Designing a nanobody against restriction endonuclease subunit S

The target is restriction endonuclease subunit S from the Terrabacteria group, and the sequence used here may cover just one domain of it.

Target sequence: MEFSIAWEQRKVYEIADRFDNLRVPVAANLRVAGETPYYGANGIQDYVDGYTHDGEYVLVAEDGASDLKNYPVNYVNGRIWVNNHAHVLQGKNNIASNRFLSYAISLANIESVLVGGGRAKLNADVMMNLNIDLPTYKEQCRVAEYFSNLDNLITLHQREF

Starting nanobody (VHH): QWQLVESGGGLVQAGGSLRLSCTASGFTGDVVFVGWYRQTAGNEREWVAFIFRNGKTIYADSVKGRFTISRDNAKNTVYLQMNSLKPEDTAVYYCATLAFDEGELFQYWGQGTPVTVSS

The site is largely helical. Target Leu107, Val143, Tyr146, Phe147 and Leu150 offer a hydrophobic surface together with Trp7 from a loop, while Asp133, Lys138, Glu139 and Arg142 supply charge. Numbering runs sequentially along each chain and follows no antibody scheme.

All structures and binding outcomes here come from computed predictions of the interface, with no experiment behind them. Each variant is made from, and compared with, the best design so far, called the incumbent.

1. Following Phe100Trp/Gly103Ile in CDR3, the complex is predicted to be far less stable. In the starting design, Phe100 rests against target Trp7, Glu139 and Val143, and Gly103 just grazes Glu139. The variant cannot be placed reliably on the target. Both changes add bulk, so crowding is plausible, but neither can be blamed individually. The starting design remains the incumbent.

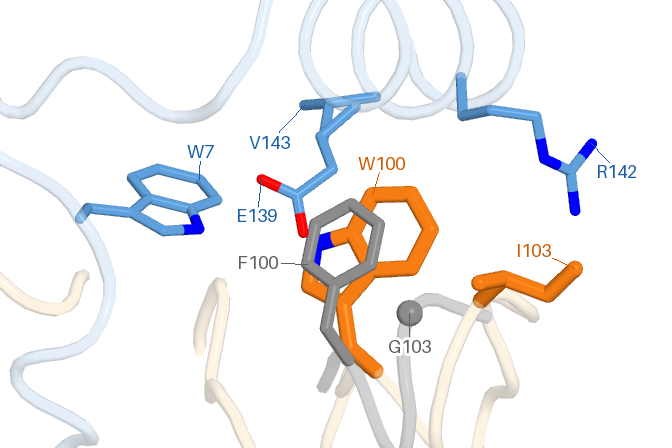
Phe100Trp/Gly103Ile, with old side chains in gray, new ones in orange, and target Trp7, Glu139, Arg142 and Val143 in blue. Throughout, dashed lines are the polar contacts of just the one model drawn; some don't hold up in repeat predictions, and the text doesn't count them.

2. The short version for Ile58Trp in CDR2: likely no change in predicted binding. Ile58 leans on target Leu153, whereas the larger indole reaches target Leu107, Phe147 and Ile154 instead. This looks like an even trade between hydrophobic contacts, and Ile58 stays.

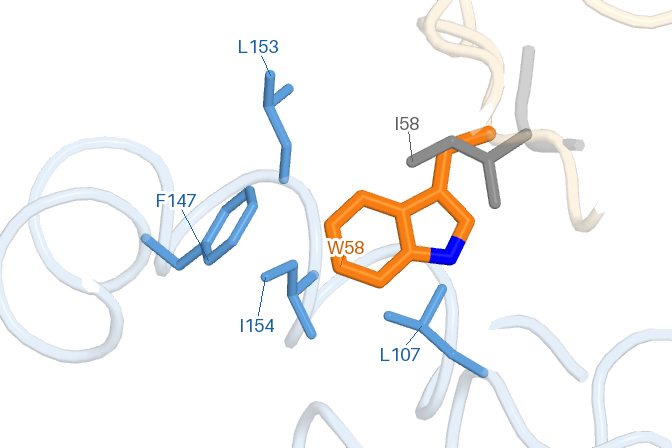
Ile58Trp with target Leu107, Phe147, Leu153 and Ile154.

3. The Phe100Leu variant is built from the incumbent, and it is predicted to be the stronger binder. Leucine keeps the same target partners, Trp7, Glu139 and Val143. Nearby, the backbone of binder Gly103 gains a hydrogen bond to target Glu139, and binder Leu105 now meets target Tyr146. A smaller hydrophobic side chain may let CDR3 settle more snugly. This becomes the incumbent.

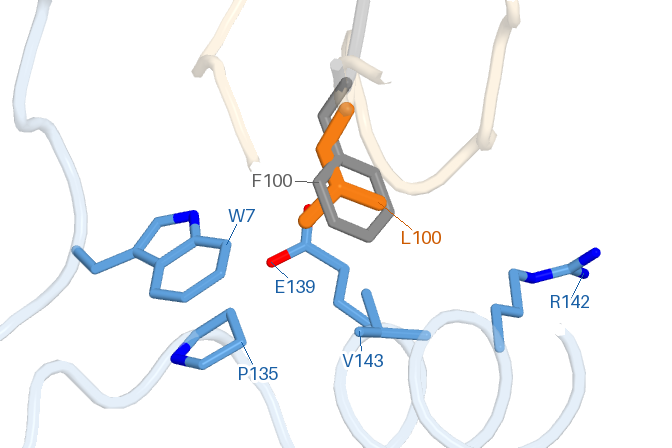
Phe100Leu among target Trp7, Pro135, Glu139, Arg142 and Val143.

4. Following Glu104Gly in CDR3, the modelled complex is much less stable. Glu104 forms a salt bridge with target Arg142, and with glycine there no dependable binding mode emerges. Glycine removes the complementary charge and also loosens the backbone, and either could account for the loss. Glu104 is kept.

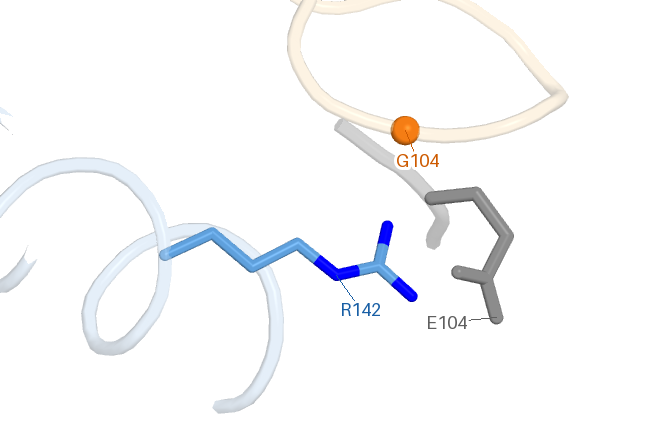
Glu104Gly beside target Arg142.

5. The short version for Phe52Ile in CDR2: worse binding is expected. Phe52 lies against target Leu107 and Phe147, but isoleucine holds only Leu107. The nanobody shifts, bringing its Val34 against target Met1. That new contact apparently fails to make up for the lost packing between aromatic rings, and the change is dropped.

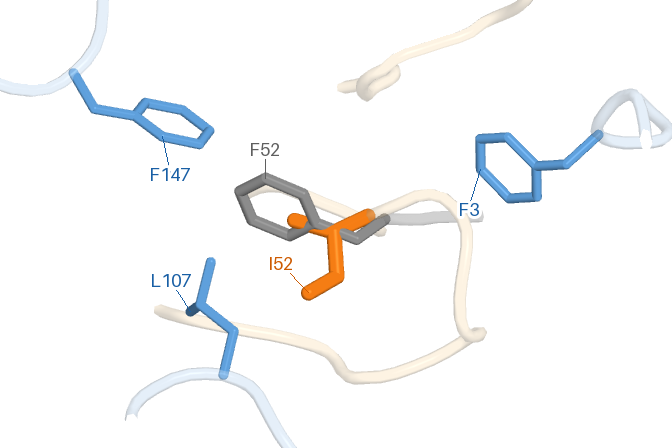
Phe52Ile with target Phe3, Leu107 and Phe147.

6. Built from the incumbent, Phe50Trp/Asp101Asn/Glu102Asp is computed to be the stronger binder. In CDR2, Phe50 contacts target Leu150 and Leu153, while Trp50 contacts Phe147 and Leu150. CDR3 positions 101 and 102 have no lasting target contact before or after. Binder Arg53 gains a hydrogen bond to the backbone of target Phe3, while target Tyr146 loses its hydrogen bond from binder Tyr37 and its packing with binder Gln107. The indole reaching Phe147 is a tempting explanation, but no variant separates it from the CDR3 changes. All three are carried forward.

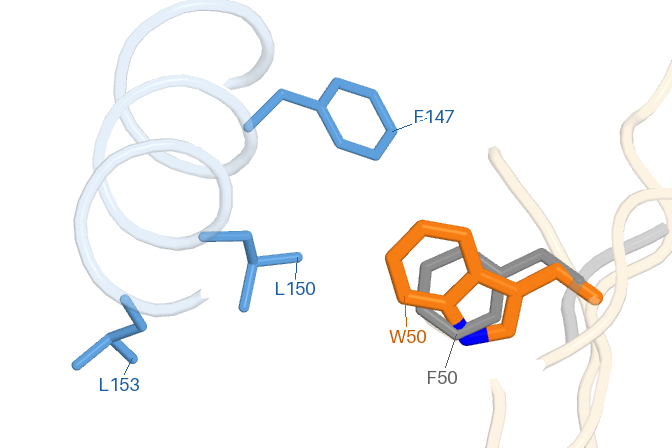
Phe50Trp with target Phe147, Leu150 and Leu153.

7. Following Leu100Val/Glu104Gly, the complex is predicted to be far less stable. In the incumbent, Leu100 sits against target Trp7, Glu139 and Val143, and Glu104 now pairs with target Lys138 as well as Arg142. The variant has no trustworthy placement. Since Glu104Gly alone is already very damaging in variant 4, this says little about valine at 100. Neither change is kept.

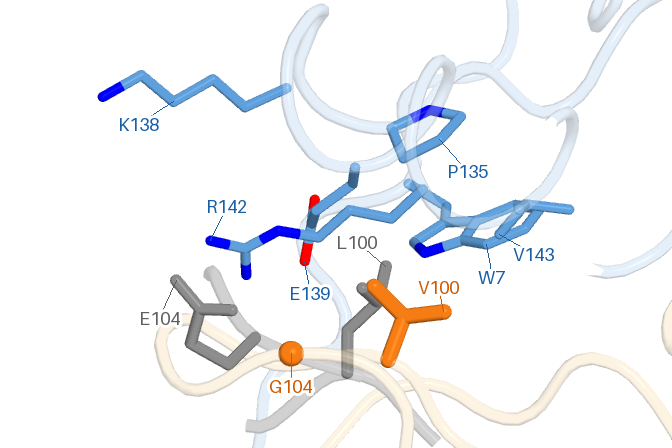
Leu100Val/Glu104Gly with target Trp7, Pro135, Lys138, Glu139, Arg142 and Val143.

8. The short version for Phe52Leu: much worse predicted binding. Like isoleucine, leucine retains target Leu107 and gives up Phe147. The hydrogen bond from binder Arg53 to the backbone of target Phe3 also disappears. Both aliphatic replacements miss the same partner, which suggests that the position needs the reach and flat face of a ring as well as hydrophobicity. Phe52 stays.

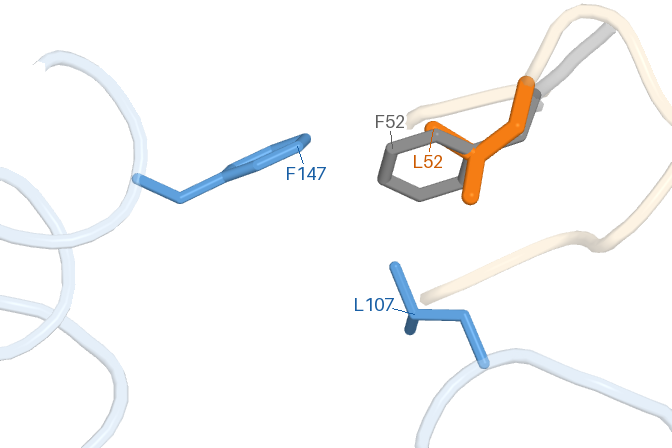
Phe52Leu beside target Leu107 and Phe147.

9. The Leu105Trp variant is built from the incumbent, and it is modelled as the weaker binder by far. Leu105, in CDR3, nestles against target Arg142, Val143 and Tyr146. With tryptophan, no convincing bound arrangement is found, perhaps because the indole is too large for the space along this helix. Leu105 is retained.

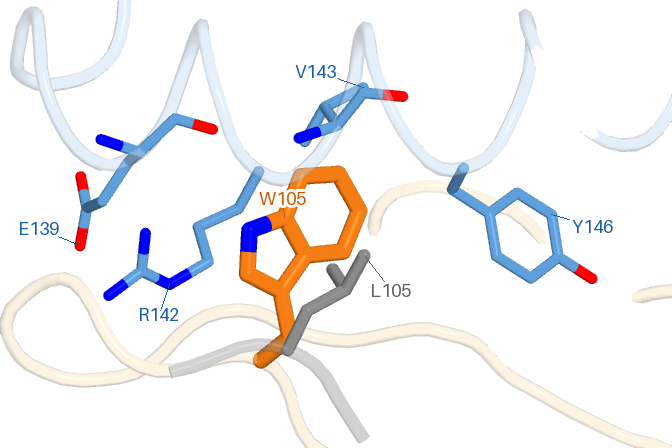
Leu105Trp laid onto the earlier design's pose, with target Glu139, Arg142, Val143 and Tyr146.

10. Following Gly29Ser/Asp30Asn in CDR1, the predicted complex is more stable. Asp30 rests on target Ala6 and Trp7, whereas Asn30 hydrogen bonds to Trp7. Position 29 goes from no consistent contact to brushing Ala6. The nanobody also moves, and its Val31, Val34 and Arg53 let go of target Phe3. A neutral amide may suit the surroundings of Trp7 better than a carboxylate, though the serine or the shift could also contribute. Both changes enter the incumbent.

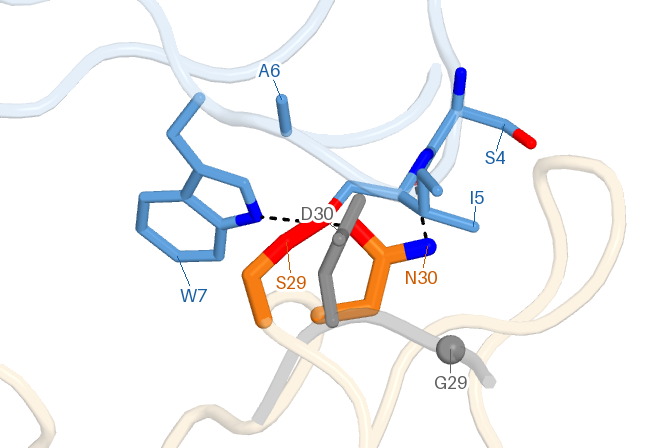
Gly29Ser/Asp30Asn with target Ser4, Ile5, Ala6 and Trp7.

11. The short version for Phe52Ile/Leu98Lys: far worse binding is expected. The changes replace the ring that meets target Leu107 and Phe147 and the CDR3 leucine that lies on target Tyr146, and the variant's position on the target is left uncertain. Phe52Ile is already unfavorable alone. Putting a charge into hydrophobic packing may add to the cost, but Leu98Lys is not isolated here. The incumbent stands.

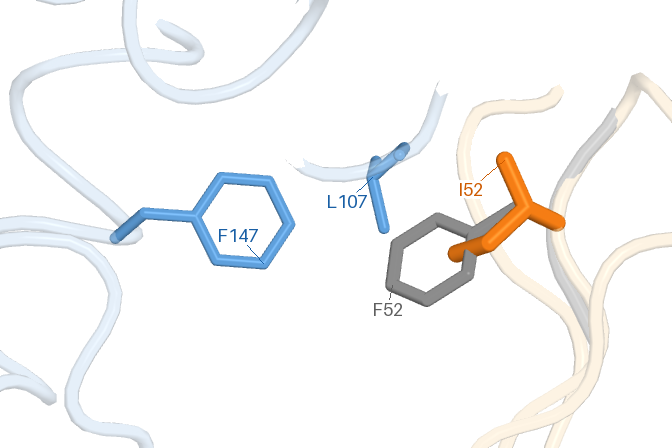
Phe52Ile laid onto the earlier design's pose, with target Leu107 and Phe147.

12. Built from the incumbent, Ser29Asp is predicted to bind neither more strongly nor more weakly. Serine only skims target Ala6, and aspartate only skims target Trp7. The position seems too peripheral for the added charge to matter, and Ser29 stays.

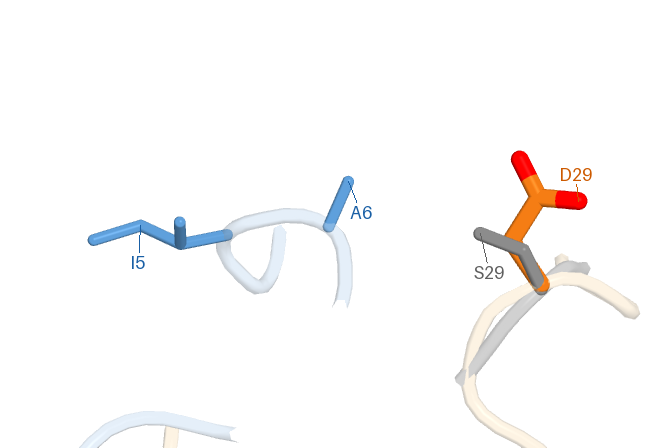
Ser29Asp near target Ile5 and Ala6.

13. Following Gln107Leu in the binder's CDR3, the modelled complex is about equally stable. The glutamine's hydrogen bond to target Tyr146 gives way to a glancing contact, and the nanobody repositions so that its Val31, Val34 and Arg71 meet target Phe3. Either the hydrogen bond is worth little or the new packing offsets its loss. The incumbent keeps Gln107.

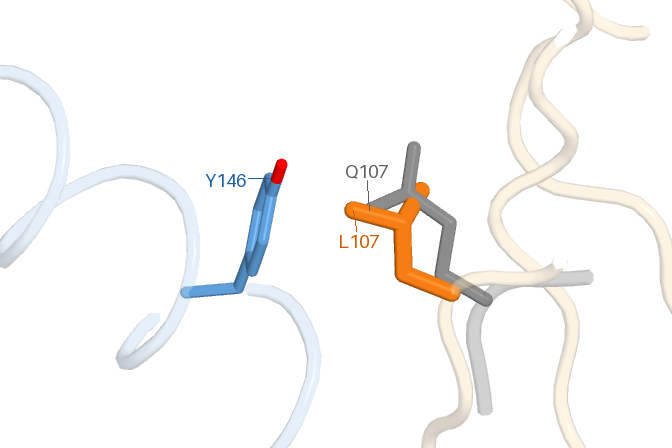
Binder Gln107Leu beside target Tyr146.

14. The short version for Gly103Glu/Gln107Tyr: much worse computed binding. Gly103 lightly touches target Lys138, Glu139 and Arg142, while Glu103 presses against Lys138 and Glu139 and forms a salt bridge with the lysine. Binder Tyr107 loses the glutamine's hydrogen bond and hardly reaches target Tyr146. The pose changes, bringing binder Val34 and Val78 onto target Phe3 and binder Asn76 onto target Met1. These contacts do not readily explain so large a drop, since variant 13 tolerates losing the same hydrogen bond. The loop may need glycine's flexibility, or the tyrosine may fit poorly. Both changes are discarded.

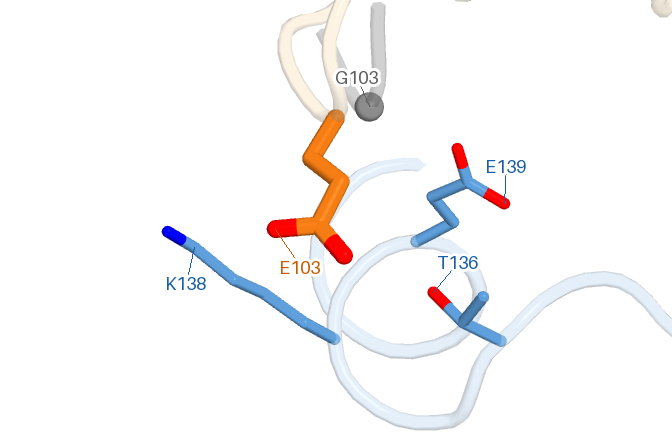
Gly103Glu with target Thr136, Lys138 and Glu139.

15. The Arg53Ile variant is built from the incumbent, and it is predicted to be the weaker binder. Arg53, in CDR2, lies along target Trp7 and forms a salt bridge with target Asp133. Isoleucine does neither, and contacts target Ser4 in a shifted pose. Arginine probably suits this spot because it combines a long packing surface with a positive tip, and it is kept.

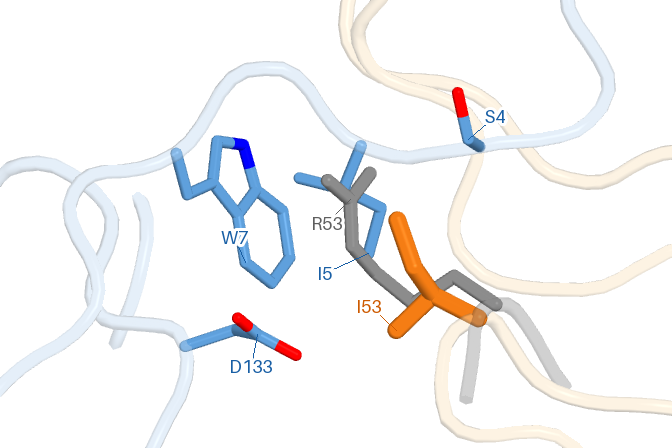
Arg53Ile with target Ser4, Ile5, Trp7 and Asp133.

16. Following Arg53Tyr/Lys56Leu in CDR2, the complex is expected to be far less stable. Tyr53 touches target Ile5, Trp7, Leu107 and Asp133 but cannot form arginine's salt bridge. Leu56 keeps the lysine's contact with target Leu107 and loses its hydrogen bond to the backbone of target Lys69. The nanobody shifts, placing its Ala24 and Val34 on target Phe3 and its Thr28 on target Met1. The extra packing seems a poor substitute for the polar interactions, though each change's share is unknown. The incumbent is unchanged.

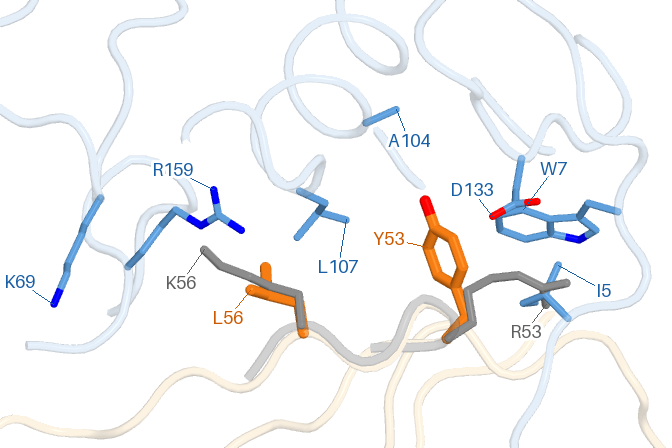
Arg53Tyr/Lys56Leu with target residues including Ile5, Trp7, Lys69, Leu107 and Asp133.

The best design overall is variant 10, which carries Gly29Ser/Asp30Asn/Phe50Trp/Phe100Leu/Asp101Asn/Glu102Asp. It is predicted to bind far better than the starting nanobody, with moderate confidence in the modelled interface.

Final sequence: QWQLVESGGGLVQAGGSLRLSCTASGFTSNVVFVGWYRQTAGNEREWVAWIFRNGKTIYADSVKGRFTISRDNAKNTVYLQMNSLKPEDTAVYYCATLALNDGELFQYWGQGTPVTVSS

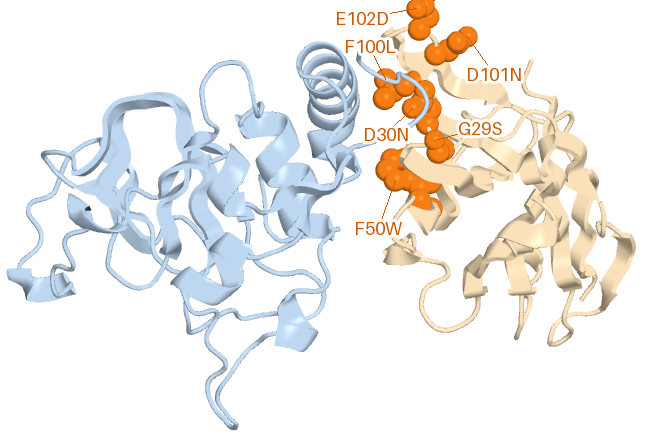
The whole final complex, with the target in pale blue, the binder in pale orange and the side chains that differ from the start as orange spheres.

Against this target, the predictions favor a closely fitted hydrophobic center. Binder Val32, Phe33, Trp50 and Phe52 gather around target Phe147, and the evidence for an aromatic ring is clearest at 52. In CDR3, Leu98, Leu100 and Leu105 together cover target Trp7, Val143 and Tyr146, with leucine preferred over phenylalanine at 100 and over tryptophan at 105.

Around that center, they favor matched polar groups: binder Arg53 facing target Asp133, and binder Glu104 facing target Lys138 and Arg142. Binder Asn30, Asn54 and Lys56 add hydrogen bonds whose individual value is untested, while binder positions 29, 58 and 107 each tolerate the single change tried. The predictions argue against adding bulk to the contact face of CDR3, removing the ring at 52, or giving up a salt bridge at 53 or 104. New packing on target Met1 or Phe3 is not worth chasing, since it never comes with a predicted improvement.